Researcher: One glutamate stands out at this site, ringed by positively charged binder side chains. It belongs to the target, a phage tail assembly protein from Bilophila, or possibly one domain of it.

The target sequence is: MEKTAQATLSAPITVQGKKTDILTLRRATLGDDEDAMDMAISFNRGNNPVTVELCTLSIVTGVPYDVLRTLDEDDIGAIRAAHNSLRPTKPKKKEEAETATATTQGEGSTASA

The starting design, a 93-residue minibinder, is: SLRRRVMAAKRYLGRVPEEMARRGVSEADVAEFRGQRDFYFGKFEYHLDLFEANPSDDEEAREDRRRLARMARKFVPLARALAARLIREAAAQ

Structure prediction before any mutation:
């Protein structure tokens, strides 16, 4: 179930003593999400989704939170896009409005009839 | 059930944007609250879907369900605190 994505930074950063311009993100687990929530709460920012997202990104990249805060908007955007690509999309575009029917041709119950 | 509790919390917080707007909170700040609510409930529903797609009764799976319940319980008061802060800020302007 593990799946990873990469984000390329515009400039290298130092992580654990190594310079890198490529961050590898893993899919967040529930434990990662709870840790991110608790981390943001410890900053008195638990209800701030930007902070919670940065905490999540810190956990799944291994990049310290304070280092992520130094990145520019384009680099954060790349990391965010990579993170979002790992979220499984719930198959809901046919689940609600168009699931009125079960089979072919989307959701019409009488489409063939 | 866990899904029912999470969805009840979502419905409860679904009424908050209307209250914020009535209390003078800007449209941008109300949208911010909606975004934060949707961000968290997106995470909660994602994990609920995973639990239901791969059910397990081992100790680790049970702990994960308890963890999600804790997160949902923590989020409701955080969301209310955000709304209350934005209402106070709007009133102070």
């Amino acid at each position: 179930m593990e799946k990873t994505a990469q984000a390329t930074l515009s400039a290298p950063i130092t992580v654990q003593g190594k310079k890198t311009d490529i961050l590898t993100l893993r899919r967040a687990t529930l434990g990662d999400d709870e840790d991110a929530m608790d981390m943001a709460i410890s900053f008195n920012r638990g209800n701030n989704p930007v902070t919670v997202e940065l905490c999540t990104l810190s956990i799944v990249t291994g990049v310290p939170y304070d280092v992520l805060r130094t990145l520019d908007e384009d680099d954060i955007g790349a990391i965010r896009a990579a993170h979002n690509s790992l979220r499984p999309t719930k198959p809901k575009k046919k689940e609600e409005a168009e699931t009125a029917t079960a089979t072919t041709q989307g959701e019409g119950s009488t489409a063939s009839a | 059930s866990l899904r029912r509790r999470v969805m009840a919390a979502k419905r409860y917080l679904g009424r908050v944007p209307e209250e914020m707007a009535r209390r003078g909170v800007s449209e941008a700040d109300v949208a911010e609250f909606r975004g934060q609510r949707d961000f968290y409930f997106g995470k909660f529903e994602y994990h609920l879907d995973l639990f239901e797609a791969n059910p397990s009764d081992d100790e680790e799976a049970r702990e994960d369900r308890r963890r999600l319940a804790r997160m949902a319980r923590k989020f409701v008061p955080l969301a209310r605190a955000l709304a209350a802060r934005l209402i106070r800020e709007a009133a102070a302007q």

How do they meet?

Modeller: All structures and binding effects here are computed predictions, not measurements. That glutamate is target Glu34, which forms salt bridges with Arg67, Arg70 and Lys74 on binder helix 3. Helices 2 and 3 also cover the target's hydrophobic Leu30, Met37, Ile41, Pro49 and Val52. Each mutant is compared with the parent, the best design so far.

Researcher: What does Arg67Gln do to the binder?

Modeller: It is disfavored by the calculation. Arg67 lies against target Leu30 and Gly31 while pairing with Glu34. Glutamine is shorter and neutral, so it cannot keep that salt bridge. This may explain the cost, though the mutant's placement is uncertain.

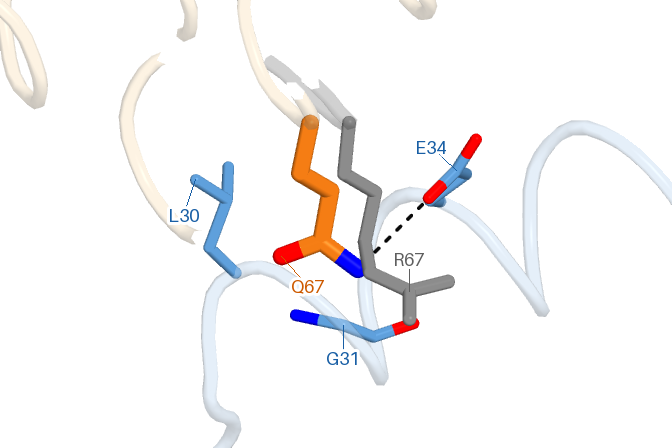
Arg67Gln beside target Leu30, Gly31 and Glu34, with the old side chain gray, the new one orange and target residues blue. Only one of the repeated predictions is pictured each time, with dashes for its possible hydrogen bonds; the text counts only contacts that most of the models share.

Researcher: And Tyr46Phe + Leu50Asp, on helix 2?

Modeller: The pair is predicted to be tolerated, without gain, so the parent stays. Tyr46 rests on target Pro88, whereas phenylalanine only grazes Arg87 and Pro88 in a shifted pose. Position 50 has no stable contact before or after. Neither the hydroxyl nor the leucine seems essential.

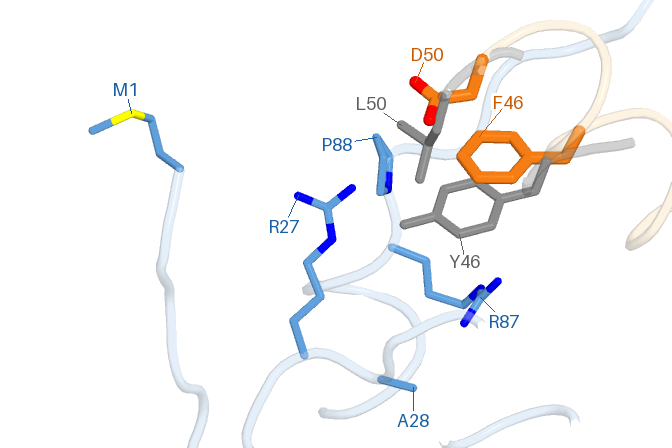
Tyr46Phe + Leu50Asp, with target residues including Arg87 and Pro88.

Researcher: How does Met71Tyr fare on helix 3?

Modeller: It is predicted to be severely damaging. Met71 sits in the middle of the interface against target Asp33, Glu34 and Met37. The mutant cannot be placed reliably, but a rigid, bulky ring probably fails to fit where flexible methionine does.

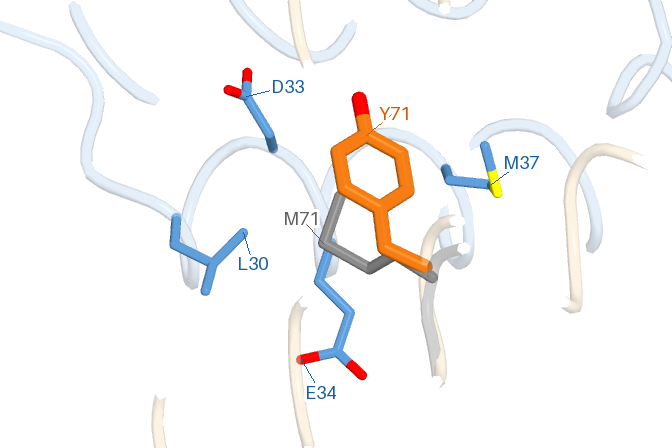
Met71Tyr with target Leu30, Asp33, Glu34 and Met37.

Researcher: What about Leu50Val?

Modeller: The calculation is indifferent, and the edit is not kept. Valine meets target Pro91, where leucine had no lasting partner, and the pose moves so that binder Leu78 reaches target Asn47. Additional contacts need not make a better design.

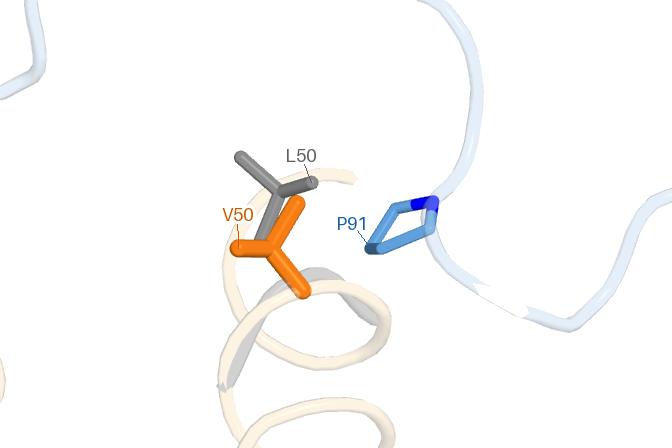
Leu50Val near target Pro91, with the old binder overlaid on the new pose.

Researcher: Take Pro17Ala + Ala84Arg, on helices 1 and 3.

Modeller: This mutant is strongly favored by the calculation and becomes the parent. Neither position steadily touches the target before or after, and the shifted pose loses binder Tyr46's contact with target Pro88, so the contacts do not explain the gain. Replacing proline may stabilize helix 1 by restoring a backbone hydrogen bond, but neither edit can be credited separately.

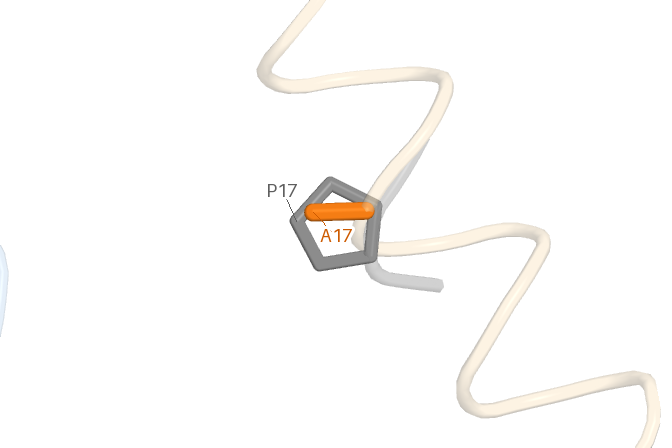
Pro17Ala, with the old binder overlaid on the new pose and no target residue close enough to draw.

Researcher: Does Asp49Ser, on helix 2, matter?

Modeller: It is predicted to be neutral, and the parent stands. Asp49 forms a salt bridge with target Lys90, while serine holds no steady contact. That charge pair apparently contributes little, as is common when water competes for both partners.

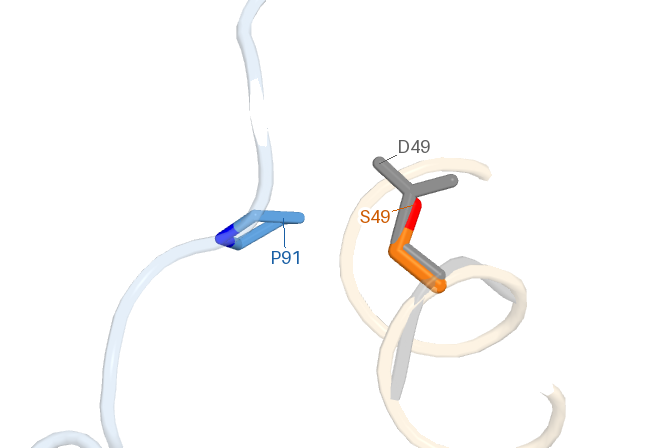
Asp49Ser near target Pro91, with the old binder superposed on the new pose.

Researcher: What happens with Phe39Glu + Arg70Met?

Modeller: The calculation heavily disfavors it. In the parent, Phe39 on helix 2 covers target Pro49 and Val52, and Arg70 pairs with target Glu34. One edit offers a charge to a hydrophobic patch, and the other removes a complementary charge. Either could be responsible, and the mutant has no dependable pose to inspect.

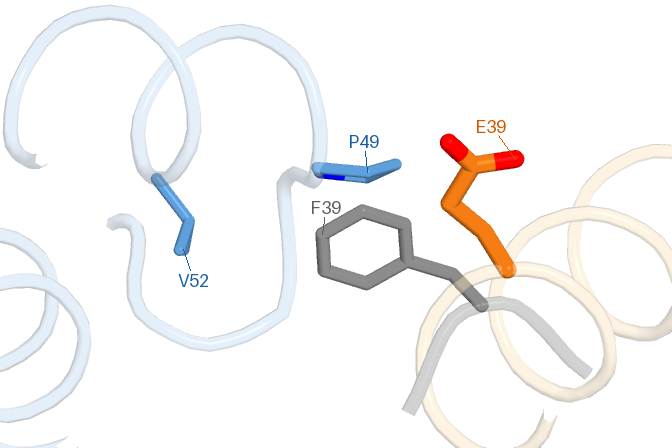
Phe39Glu with target Pro49 and Val52.

Researcher: And Leu78Ala, on helix 3?

Modeller: That is predicted to be very damaging. Leu78 nestles against target Ile41 and Gly46, and its backbone hydrogen-bonds to Asn47. How the mutant sits is unclear, but alanine is probably too short to fill that space, which suggests leucine is a hydrophobic anchor.

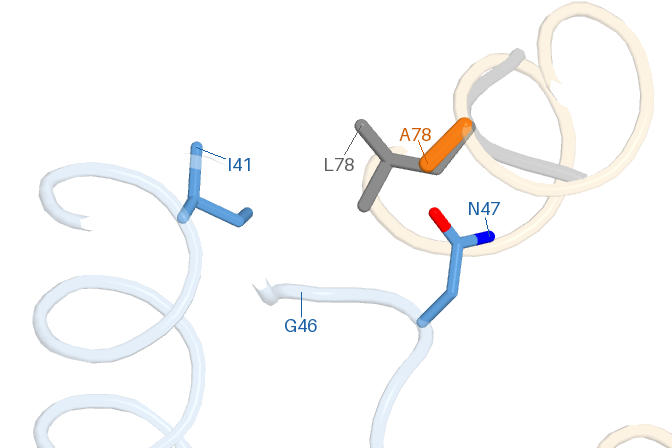
Leu78Ala with target Ile41, Gly46 and Asn47, the mutant overlaid on the parent's pose.

Researcher: What of Ala79Met, next door?

Modeller: It is disfavored by the calculation. Both side chains only brush target Asn47. The pose shifts, adding a hydrogen bond from binder Gln36 to target Asn47 and contact between binder Tyr40 and target Val52. Those gains do not explain the decline; perhaps the added bulk disturbs the binder's own packing.

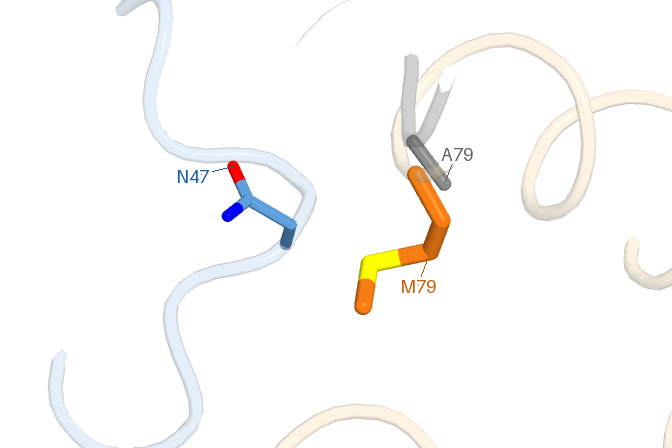
Ala79Met beside target Asn47.

Researcher: How does Leu50Tyr compare?

Modeller: It is predicted to be tolerated, but is not carried forward. In this parent Leu50 leans on target Pro91. Tyrosine merely skims that proline, which binder Asp49 reaches as the pose moves. With aspartate and valine also accepted, position 50 looks permissive.

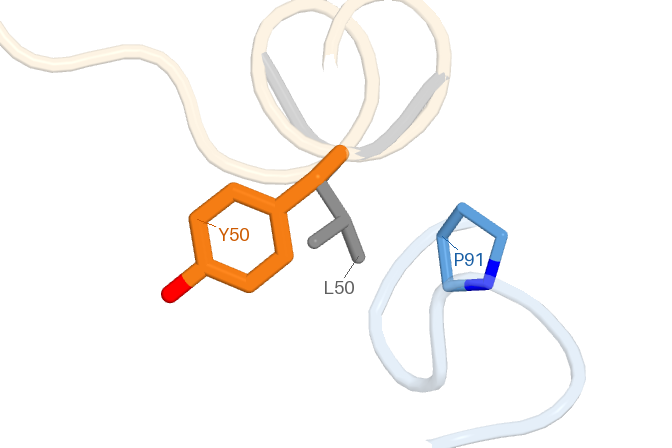
Leu50Tyr near target Pro91, with the old binder overlaid on the new pose.

Researcher: Consider Asp38Met + Pro77Gly, on helices 2 and 3.

Modeller: Together they are predicted to be advantageous, giving a new parent. Binder Asp38 had no stable contact, and methionine only lightly meets target Gly106 and Gly108. Position 77 has no regular partner either way. Elsewhere, binder Tyr46 regains target Pro88, and binder Met71 reaches target Leu30. Methionine suits a helix better than aspartate, and losing proline may relax helix 3 beside Leu78, but their shares are unknown.

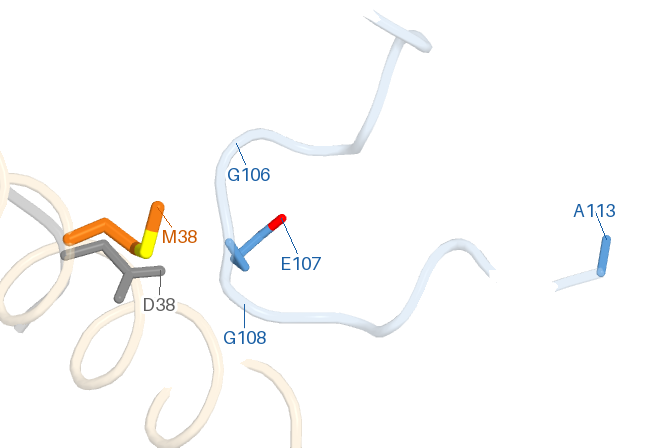
Asp38Met with target Gly106, Glu107, Gly108 and Ala113.

Researcher: What comes of Asp49Met + Phe75Leu?

Modeller: The calculation disfavors the combination. Met49 lies along target Lys90 and Lys92, where aspartate now scarcely reaches Lys90. On helix 3, Phe75 grazes target Met37 and Asn47, and leucine keeps only the first. Binder Gln36 and Leu82 gain contacts with Asn47, so the interface offers no clear cause. The lost ring might support the fold, though either edit could be at fault.

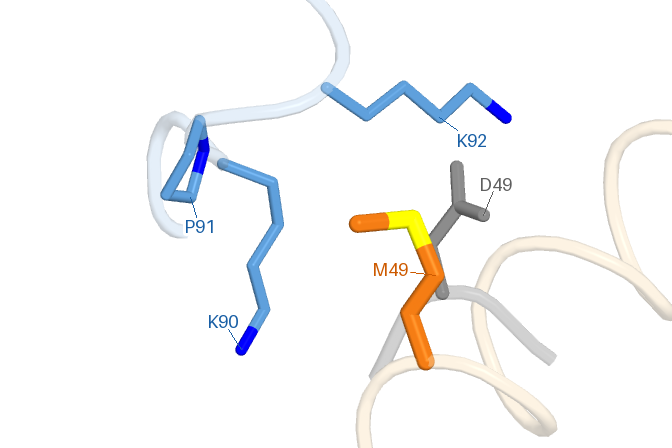
Asp49Met with target Lys90, Pro91 and Lys92.

Researcher: And Ala79Thr?

Modeller: It is predicted to be damaging. Threonine, like alanine, hardly engages target Asn47, and binder Leu50 loses a contact with target Pro88. Since flexible methionine and polar, branched threonine both fall short, this position probably needs a small side chain.

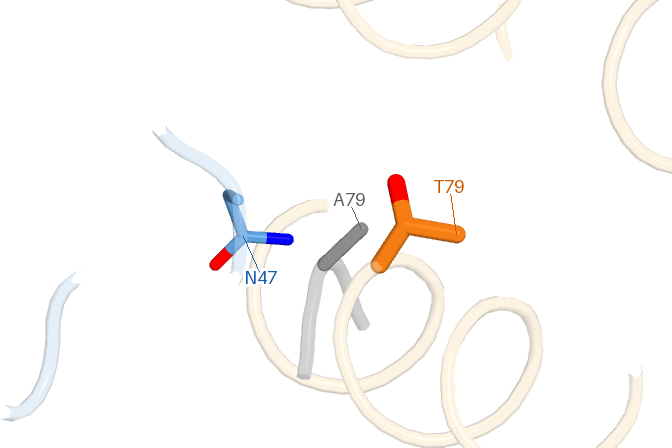
Ala79Thr beside target Asn47.

Researcher: What does Ala53Tyr do on helix 2?

Modeller: It makes no appreciable difference in the calculation, so alanine stays. Both residues touch target Pro91, while binder Met71 loses target Leu30. A larger surface against this proline seems to buy nothing.

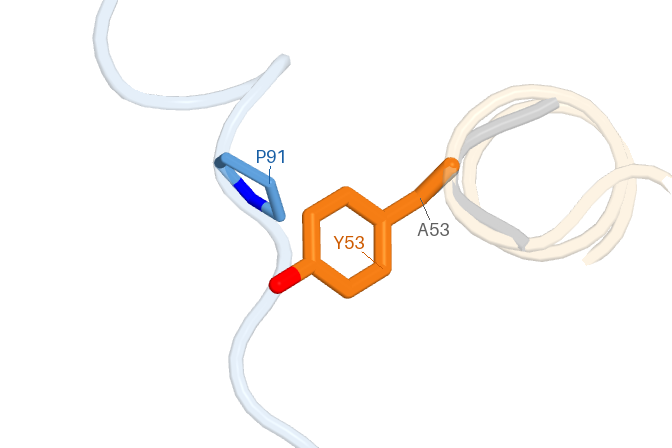
Ala53Tyr beside target Pro91.

Researcher: How about Lys43Leu, on the same helix?

Modeller: It is favored by the calculation and joins the parent. Lys43 forms a salt bridge with target Asp33; leucine gives that up but stays against the residue. The pose shifts, and binder Met71 parts from target Leu30. Possibly, stripping water from lysine costs more than the bridge repays, while leucine fills the space and suits a helix.

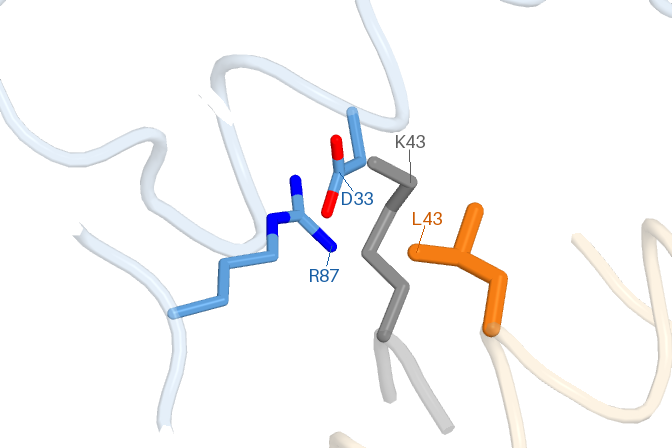
Lys43Leu with target Asp33 and Arg87.

Researcher: Where does Ala53Leu + Met71Leu land?

Modeller: This pair is predicted to be damaging. Position 53 now has no persistent contact with either side chain. Leu71 keeps target Glu34 and Met37 but loses Asp33, and in the shifted pose binder Gln36 hydrogen-bonds to the backbone of target Asn47. Given that position 53 accepted tyrosine, the branched leucine at 71 is the likelier cause, though it is not isolated.

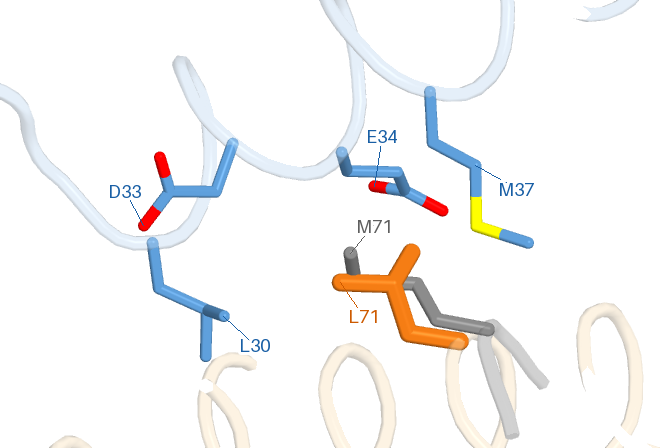
Met71Leu with target Leu30, Asp33, Glu34 and Met37.

Researcher: And Gln36Thr + Leu43Ile, both on helix 2?

Modeller: They are predicted to be tolerated, leaving the parent in place. Threonine retains glutamine's contacts with target Asn47 and Pro49 and adds a hydrogen bond to the Asn47 backbone. Isoleucine still meets target Asp33. The pose moves and adds contacts, including binder Lys74 with target Ile41, for no net benefit. Both replacements appear to do their predecessors' jobs.

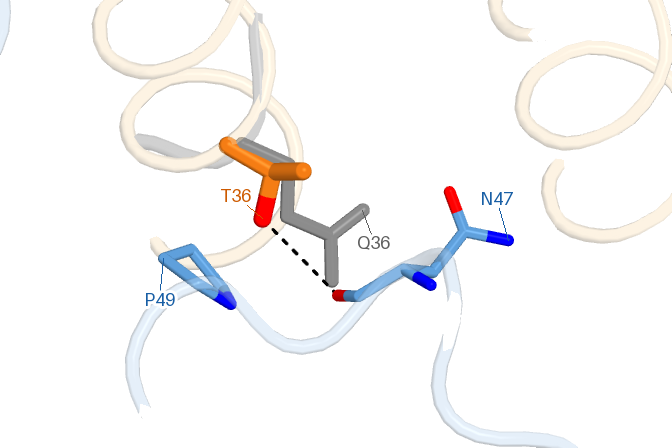
Gln36Thr with target Asn47 and Pro49, the old binder superposed on the new pose.

Researcher: What is the effect of Tyr40Leu, on helix 2?

Modeller: The calculation disfavors it. Tyr40 presses against target Met37 and hydrogen-bonds to the Gly46 backbone; leucine has no hydroxyl and only brushes Met37. As the pose shifts, binder Met71 recovers target Leu30, but binder Tyr46, Lys74 and Leu78 lose their respective links to target Pro88, Glu34 and Asn47. Tyrosine's reach and polar tip seem to keep the wider interface aligned.

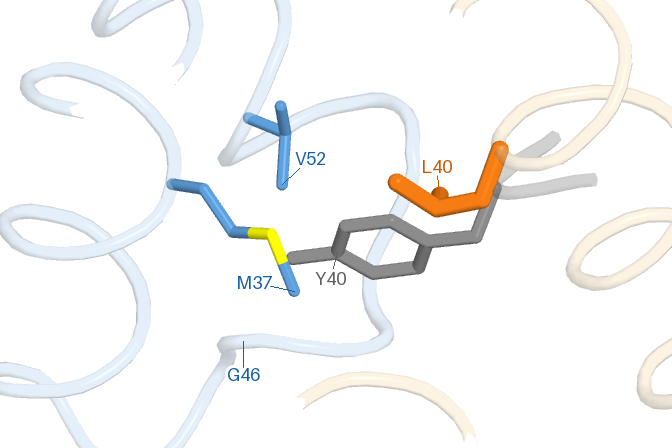
Tyr40Leu with target Met37, Gly46 and Val52.

Researcher: Which design ranks highest overall?

Modeller: The one carrying Pro17Ala + Asp38Met + Lys43Leu + Pro77Gly + Ala84Arg. The calculation strongly favors it over the start, and its interface is predicted with confidence.

Its sequence is: SLRRRVMAAKRYLGRVAEEMARRGVSEADVAEFRGQRMFYFGLFEYHLDLFEANPSDDEEAREDRRRLARMARKFVGLARALARRLIREAAAQ

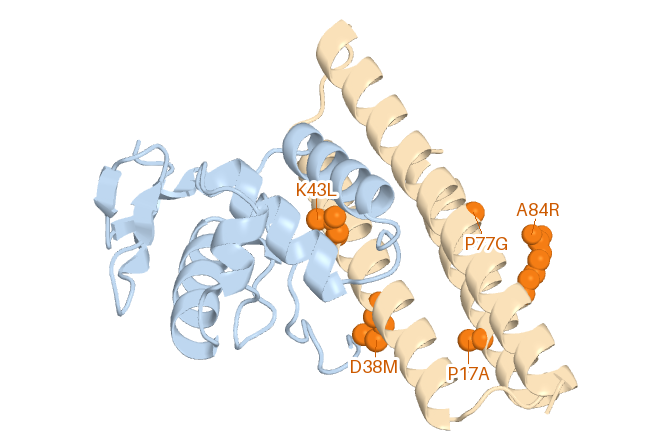
The whole final complex, with the target pale blue, the binder pale orange and side chains that differ from the start as orange spheres.

Researcher: So what does this target want from a binder?

Modeller: The predictions favor well-fitted hydrophobic side chains bordered by positive charge. On helix 3, that means flexible Met71 against target Asp33, Glu34 and Met37, and Leu78 against target Ile41. Binder Arg67, Arg70 and Lys74 surround target Glu34, with Lys74 also reaching target Asp38.

On helix 2, the favored design has aromatic Phe39 over target Pro49 and Val52, and Tyr40 spanning target Met37 and Gly46. Leucine or isoleucine suits position 43, even though it faces an acid. Binder His47 hydrogen-bonds to that acid, Asp33, and joins Phe51, Asp64 and Leu68 around target Leu30, although no mutant probes those binder positions.

The predictions argue against a bulky ring at binder position 71, shrinking 78, enlarging 79, neutralizing 67 or replacing the tyrosine at 40 with leucine. Paired edits suggest, less firmly, avoiding charge at 39 and prolines within helices. Extra contacts from positions 49, 50 and 53 to the target's Lys90 and Pro91 bring no predicted advantage.